# Side-chain edits in an antibody Fv against phosphoribosyl-ATP pyrophosphatase

The starting design is an antibody Fv that sits against a largely helical surface of bacterial phosphoribosyl-ATP pyrophosphatase. All structures and outcomes here are computed predictions, and none has been tested experimentally.

Target sequence: MSEANLIVKPEIVIESPHPQVALVNVPAMELGISLQNLYDLIQERKELRPEGSYTTYLFDSGLDKILKKVGEESAETIIAAKNAANEETRKLLAGEISDLLYHLLVLMVERKVGLADIQAELHQRAGKPAKK

Starting design: VH: EVQLQQSGPELVQPGASVKISCKTSGYSIGDIVIHWVKQSHGKSLEWIGGISSRFDIISYKQSFKDKATLTVDKSSSTAYMELNSLTSEDSAVYYCATTSIPYWGQGTLVTVSA VL: DILLTQSPAILSVSPGERVSFSCRASQSVSDDLHWFQQRINGSPRLLIEYVTNSLSGIPSRFSGSGSGTDFTLTINSVESEDIADYYCQQSFSSPPTFGSGTKLEIK

Computed backbone of the complex, before any changes:
């Protein structure tokens, strides 16, 4: 399998208006590796702008569009969290969280923030818990 | 040192095809995006297209979609651009280049003679 | 396609002078504007990416500024090795496009 997905076998399909993520029973895979692979794919899509790609549409529309999508997916995540009461609705929440993560990665590529920058910030906080 | 080594100059007849190679060293071609750029005599640079063999992405400028074909051979670490149905307007220097490491090949002169 | 207009076509200066190259985009390209140098018989060489970021090994006399539609490359003290053509390039929108170039000559 050589498709671009989050999991070892099927990969995340990111060519739709909303990235579709399936929860699958596959061998465990480090989330950090999956996020880095998705970041790199988004970056190459920004560079090459392939036709028919939702990622191309986001970059061609510009920063304000990307920011609006982040806000929209944040709101959808909140709604899904309020409705998550069973296995089916928790799968829906995982979908909305994945859509939000995807759009955050697009924002990060647009503004030239790498996952290493995020890791450095989180590592600093874990080593020295900060207070307000 | 990373290098992009292009094939030598081509002198061809109108209507023929030419295939230009771009061999990478110091990097695996599966880890980089290869762009192709045309520079006509006395004119600026024009992007033709680009290819990522890592994610199987190929993109062309619209005016080159029926002119150029981009491929990669991972086993030889070589990218190729084939130009078909050549006319005198295709006479130019053609470059391969990367953006993840800002290296350019030395250029391949293509001369289409009557 | 985004048009990049470079002016003037030729800059002729004396060694040690400060020189500025102009690049104007037909629409905003945000900060996705880059500068290349091409010496005679040479390949293009990236000098500055994302308006202001000099690549490793680029002399400090080169600097970039601007935003949106108007961008400037500056050499604060021109040296003979700087004789070249200079191009701006945008990566904001597909296809990426290059300016028409400015030739730097030394008197």

Binder residues are labelled heavy or light and numbered sequentially along each chain. Heavy V33, F55, I57 and S59 cover the target from D40 to P50, while heavy H35, S52, R54 and T99 supply polar partners for its acidic side chains. The light chain reaches target loop residues R49 and K112. This Fv is the first working design, which changes only when a variant improves on it.

## 1. CDR-H1 and CDR-H2

The first variant combines heavy V33A, G50L, R54Y and S59I. The valine rests against target E44, E47 and L48, and the arginine engages target N37 and D40. The glycine grazes target L48, whose backbone hydrogen-bonds to the serine.

Relative to the working design, these edits sharply lower predicted affinity. No reliable pose emerges, so lost packing and a lost salt bridge are only plausible causes.

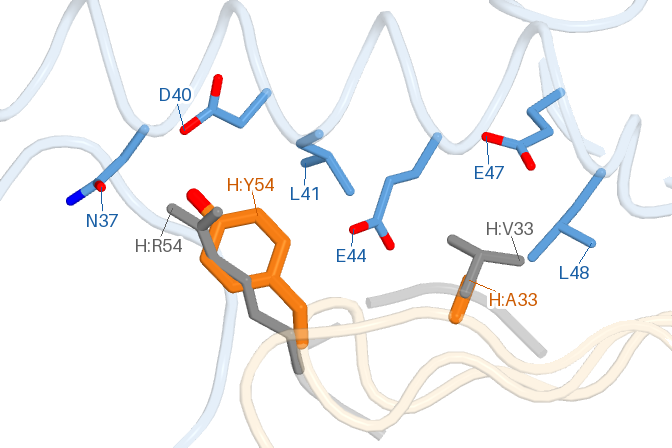
Heavy R54Y and V33A are overlaid on the earlier pose near target D40, E44 and L48, with old side chains gray, new ones orange and target residues blue. Dashes in these pictures mark polar contacts in a single prediction; a bond that most other predictions lack is treated as absent in the text.

## 2. CDR-H2 and CDR-L3

Heavy S52N and I57L accompany light F92G. Heavy S52 hydrogen-bonds to target E44, heavy I57 lies against target L48 and P50, and the light F92 backbone bonds to target R49.

The prediction places this variant far below the working design. Its placement is uncertain, but even modest changes of shape may disturb the fit of CDR-H2.

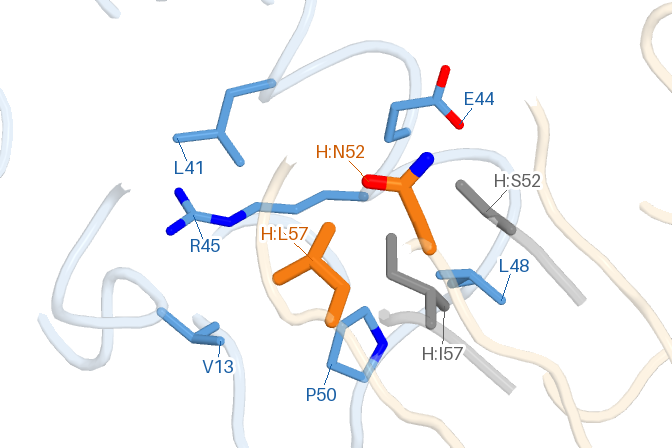
Heavy I57L and S52N appear with target E44, L48 and P50.

## 3. CDR-H2, CDR-L1 and CDR-L3

Heavy G50K and R54H join light D31Y and F92E. Light D31 has no steady contact, while the others meet target L48, N37, D40 and R49.

Should these edits be adopted, the target is expected to be held far more weakly. No pose is well defined. Histidine, shorter than arginine and mostly neutral, probably makes a poorer partner for target D40.

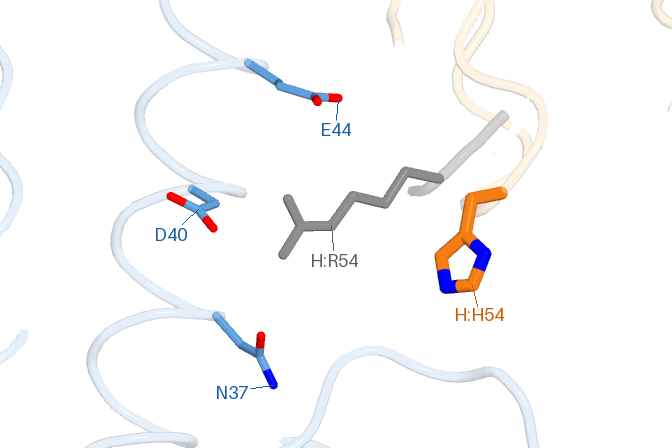
Heavy R54H is overlaid on the earlier pose beside target N37, D40 and E44.

## 4. CDR-H2 and CDR-L3

Heavy F55S changes the ring covering target D40, L41 and E44. Heavy S59Y and light F92W alter the partners of target L48 and R49.

In this variant, modelled binding is much weaker than in the working design, with no settled pose. Serine may leave the helix uncovered, or tyrosine may crowd target L48.

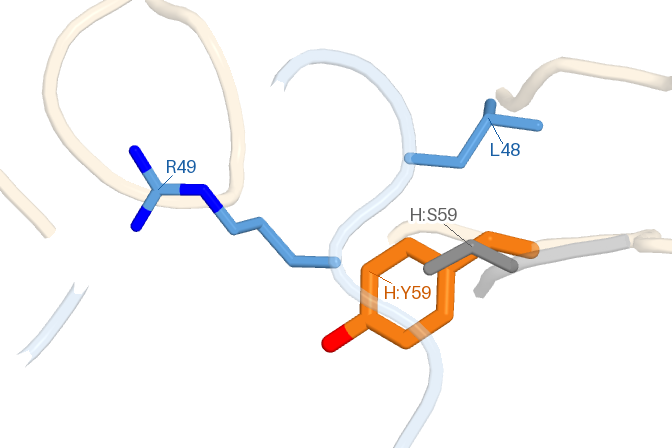
Heavy S59Y appears with target L48 and R49.

## 5. CDR-H1 and CDR-H2

Heavy H35K, R54H, F55N and S59M come together. Heavy H35 hydrogen-bonds to target E47, and the others line the target helix from N37 to L48.

The result is a large loss of predicted affinity. With several contacts altered and no dependable pose, no single cause can be identified.

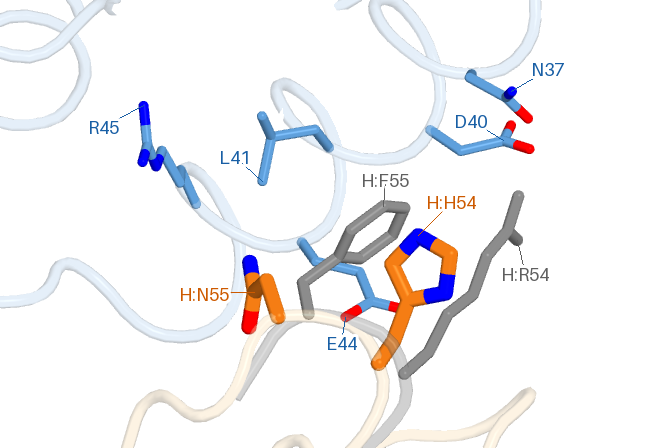
Heavy F55N and R54H are overlaid on the earlier pose near target N37, D40, L41 and E44.

## 6. CDR-H3 and CDR-L3

Heavy S100G and I101F change residues without steady contacts, while light S94G changes one lying against target R49.

This variant is predicted to be a stronger binder and becomes the working design. The heavy G100 backbone bonds to target E47 as heavy T99 loses its own bond there. The light G94 backbone and light S93 bond to target D60, the light S91 backbone bonds to target R49, and light F92 meets target G62. Glycine's flexibility may let the loops settle differently, though these contacts need not explain the gain. Heavy F101 makes no steady contact.

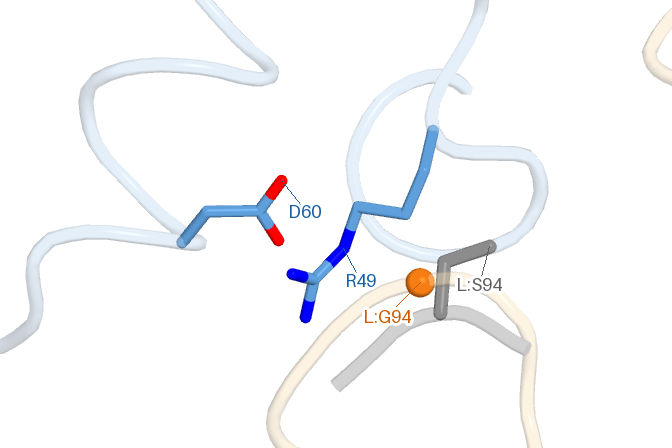
Light S94G appears with target R49 and D60.

## 7. CDR-H1, CDR-L2 and CDR-L3

Heavy G30T and light S54L affect positions without lasting contacts. Light F92N replaces a residue touching target R49 and G62.

Predicted affinity stays near the baseline of the working design, which is retained. Asparagine keeps the backbone bond to target R49, while the packing on target G62 and the light S93 bond disappear, suggesting that both are dispensable.

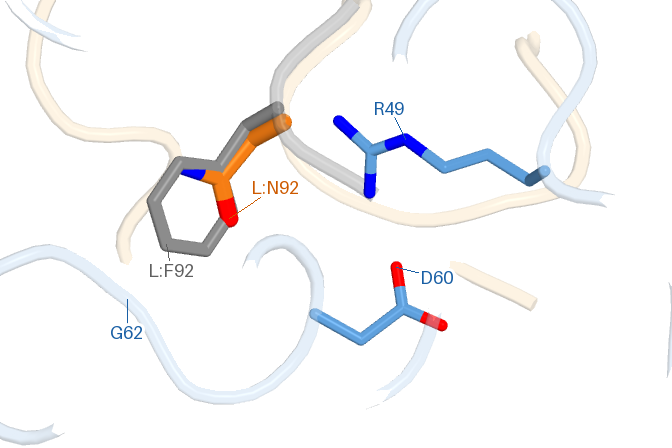
Light F92N appears with target R49, D60 and G62.

## 8. CDR-H3, CDR-L2 and CDR-L3

Heavy G100S and light G94S restore serines where glycine backbones bond to target E47 and D60. Light L55V changes a residue with no steady partner.

The prediction places this variant about level with the working design, so the glycines stay. Heavy S100 bonds to target E47 through backbone and side chain, while CDR-L3 loses its recently gained contacts. The retained heavy F101 may therefore underlie the earlier gain, perhaps by shaping its loop, although light L55V clouds the comparison.

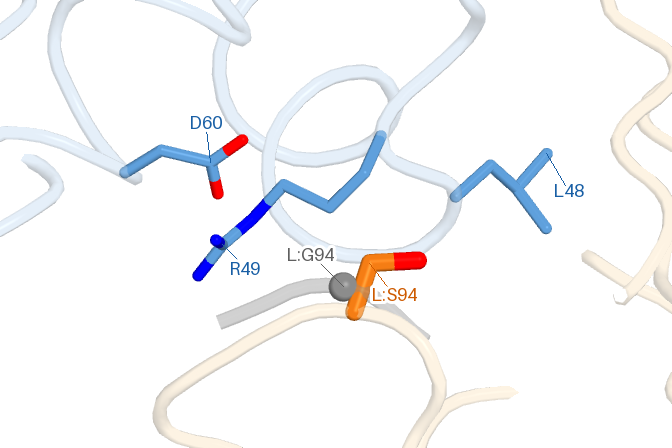
Light G94S appears with target L48, R49 and D60.

## 9. CDR-H1, CDR-H2 and CDR-L3

Heavy H35R, I51V and S59Y accompany light F92Y. The histidine and serine bond to target E47 and L48, the isoleucine brushes target L48, and the phenylalanine meets target R49 and G62.

Were these edits adopted, the predicted hold on the target would be far weaker. No clear pose is found. Arginine and tyrosine may be too large for heavy positions 35 and 59.

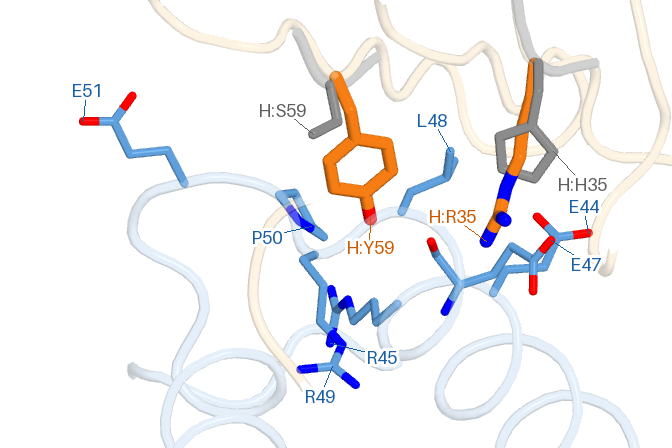
Heavy S59Y and H35R are overlaid on the earlier pose near target E47, L48 and R49.

## 10. CDR-H2 and CDR-H3

Heavy F55Y, S59I and G100R alter the ring over target L41 and the hydrogen-bond partners of target L48 and E47.

Here the computed association is much weaker than in the working design. Tyrosine preserves the packing and arginine the backbone bond, but isoleucine touches target L48 and P50 without serine's hydrogen bond. Heavy R54 loses its bond to target N37 and its packing on target D40, and light F92 leaves target G62. These losses plausibly outweigh a new salt bridge between light D31 and target R111.

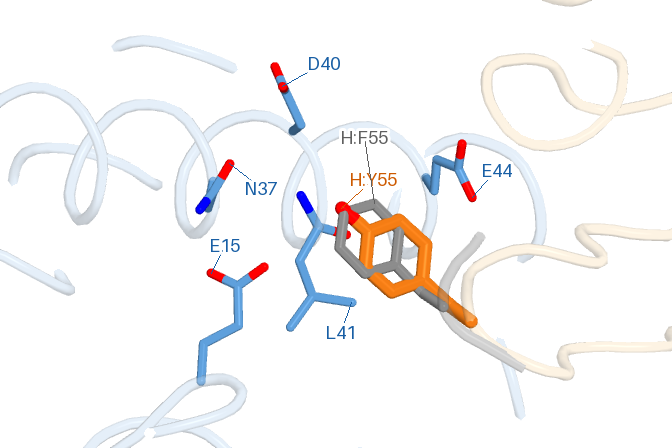
Heavy F55Y appears with target D40, L41 and E44.

## 11. The heavy CDRs and CDR-L3

Heavy H35K, G50I and G100H join light G94Q. The histidine bonds to target E47, and the glycines lie beside target L48, E47 and D60, respectively.

Predicted affinity falls steeply, and the pose is unresolved. Added bulk at the glycines may obstruct close approach, or lysine may not reproduce histidine's bonding geometry.

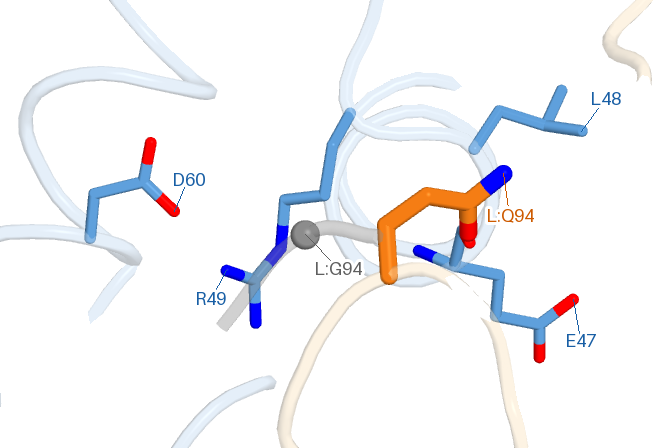
Light G94Q appears with target R49 and D60.

## 12. The heavy CDRs

Heavy H35D and G100N change partners of target E47, and heavy I57E changes the side chain against target L48 and P50.

The variant is predicted to be a far weaker binder than the working design, with no trustworthy pose. The new carboxylates are probably repelled by this acidic helix.

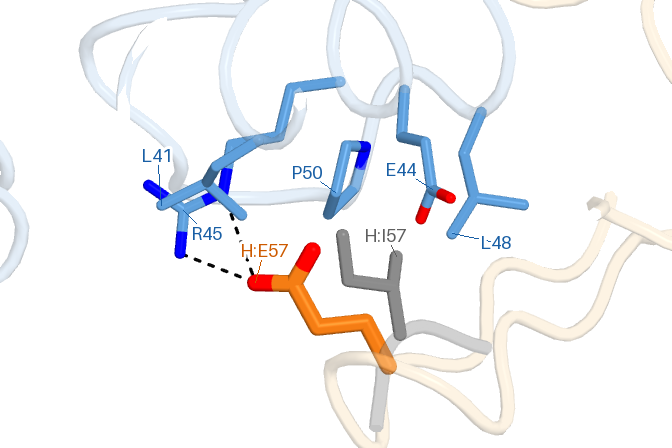
Heavy I57E appears with target E44, L48 and P50.

## 13. CDR-H2 and CDR-L1

Heavy S52V and S59V replace serines bonded to target E44 and L48. Light D32N replaces an aspartate paired with target K112 but close to target E110.

Against the working design, these edits greatly reduce predicted affinity. The pose is uncertain, but valine's lack of a hydroxyl is a likely contributor.

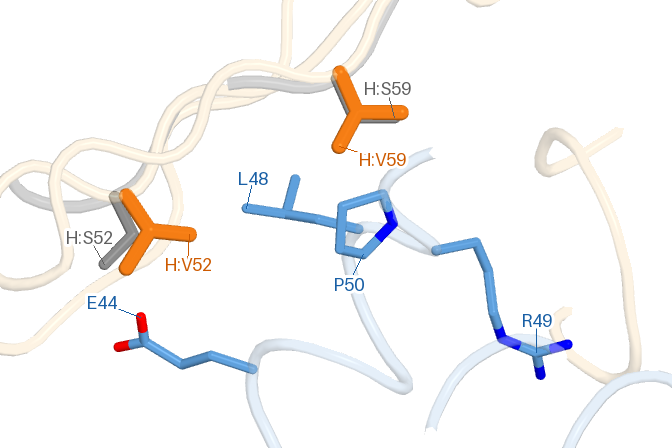
Heavy S59V and S52V are overlaid on the earlier pose near target E44 and L48.

## 14. CDR-H1, CDR-L1 and CDR-L3

Heavy V33I accompanies light S30T, F92N and S93K. The valine rests on target E44, E47 and L48. Light S30 grazes target R111, light F92 meets target R49 and G62, and light S93 bonds to target D60.

The prediction places this variant above the working design, and all its edits are carried forward. Heavy I33 keeps the same neighbours, perhaps filling the space better. Light N92 retains the backbone bond to target R49, and light T30 has no steady contact. Light K93 bonds to the backbone of target D60, where positive charge may help. No edit can be credited alone.

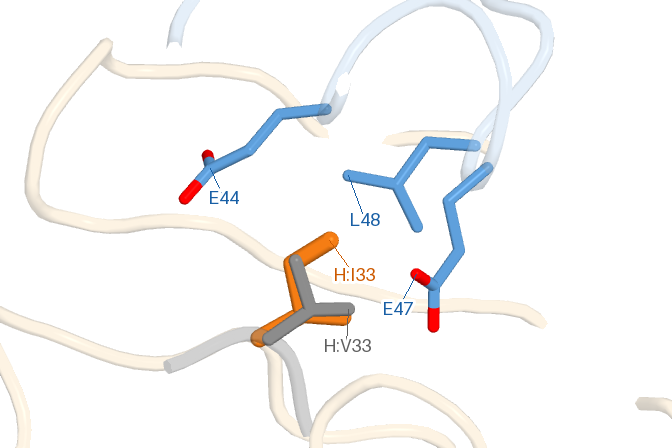
Heavy V33I appears with target E44, E47 and L48.

## 15. CDR-H2, CDR-L2 and CDR-L3

Heavy G50I and F55W alter residues facing the target helix. Light Y50Q and G94E alter contacts with target K112 and D60.

If adopted, these edits are expected to loosen the hold on the target greatly. No convincing pose remains, but crowding at the helix or repulsion from target D60 could contribute.

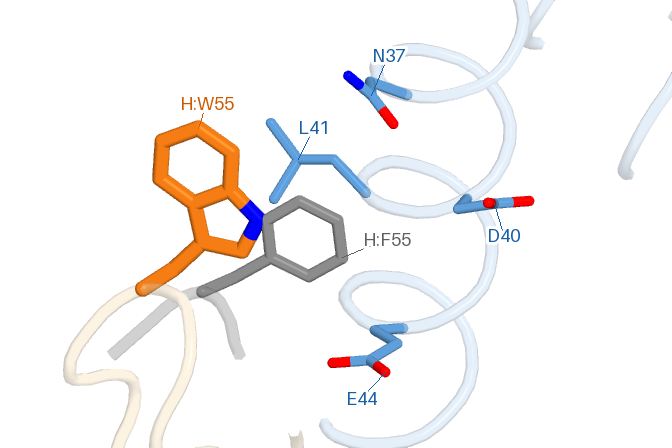
Heavy F55W is overlaid on the earlier pose near target D40, L41 and E44.

## 16. CDR-H2 and CDR-L3

Heavy S52T, R54P and F55L change partners of target N37, D40, L41 and E44. Light G94L changes the glycine bonded to target D60.

Modelled binding in this variant is far weaker than in the working design, without a reliable pose. Proline cannot form arginine's salt bridge and may also distort the loop.

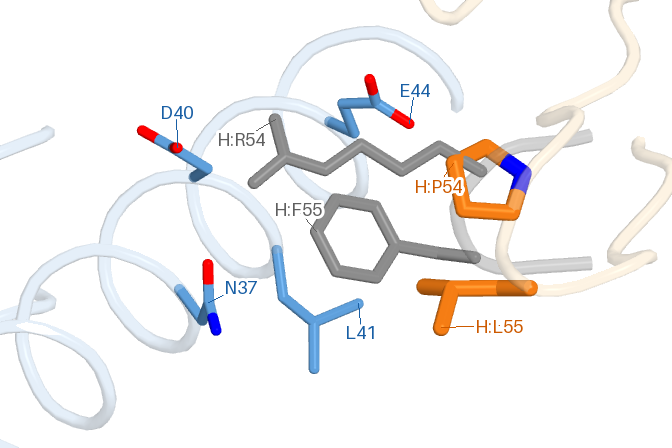
Heavy F55L and R54P are overlaid on the earlier pose near target N37, D40, L41 and E44.

## 17. CDR-H1 and CDR-L1

Heavy G30T and D31K, at positions without steady contacts, join light D31E and D32K. Both light aspartates currently pair with target K112, and light D32 also lies near the like-charged target E110.

The variant gains predicted affinity and becomes the working design. Light K32 forms a salt bridge with target E110 despite the nearby target K46, while the other edited residues make no steady contact. This pairing, or a more positive binder overall, may account for the gain.

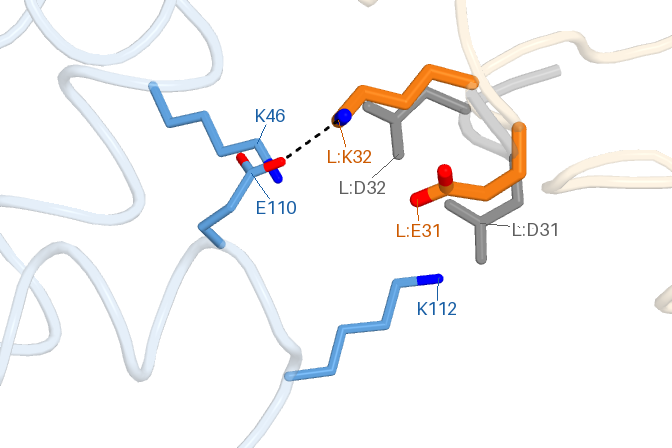
Light D32K and D31E appear with target K46, E110 and K112.

## The resulting design and the target's preferences

The best design combines variants 6, 14 and 17. It is predicted to bind far better than the start, with a confidently modelled interface.

Final design: VH: EVQLQQSGPELVQPGASVKISCKTSGYSITKIIIHWVKQSHGKSLEWIGGISSRFDIISYKQSFKDKATLTVDKSSSTAYMELNSLTSEDSAVYYCATTGFPYWGQGTLVTVSA VL: DILLTQSPAILSVSPGERVSFSCRASQSVTEKLHWFQQRINGSPRLLIEYVTNSLSGIPSRFSGSGSGTDFTLTINSVESEDIADYYCQQSNKGPPTFGSGTKLEIK

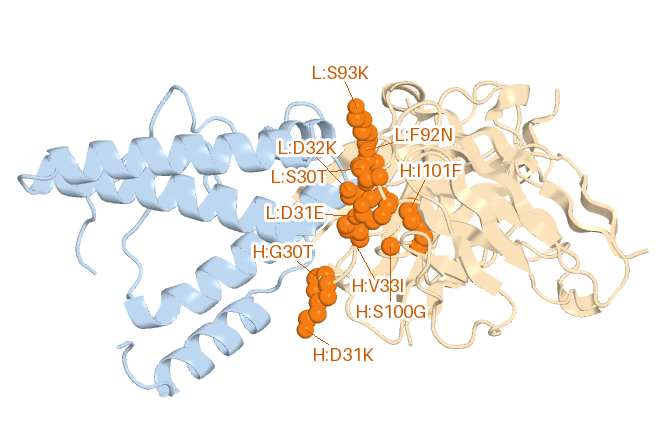
The final complex shows the target in pale blue, the binder in pale orange and side chains differing from the start as orange spheres.

The predictions favor polar partners for the target's acidic helix: heavy R54 for target D40, heavy S52 for target E44, and heavy H35 with the heavy 100 backbone for target E47. Hydrophobic heavy I33, F55 and I57 supply packing, small heavy S59 bonds to the target L48 backbone, and heavy K65 pairs with target E51. Heavy F101 may help indirectly.

On the light chain, they favor lysine at 32 facing target E110, tyrosine at 50 against target K112, and a CDR-L3 backbone close to target R49 and D60. Light 92 accepts phenylalanine or asparagine, while light 94 and heavy 100 accept glycine or serine.

Since edits always come in groups, the cautions are inferences: avoid bulk at heavy 50 and 59, new acids facing the helix, and replacing heavy H35 or the contact residues of CDR-H2.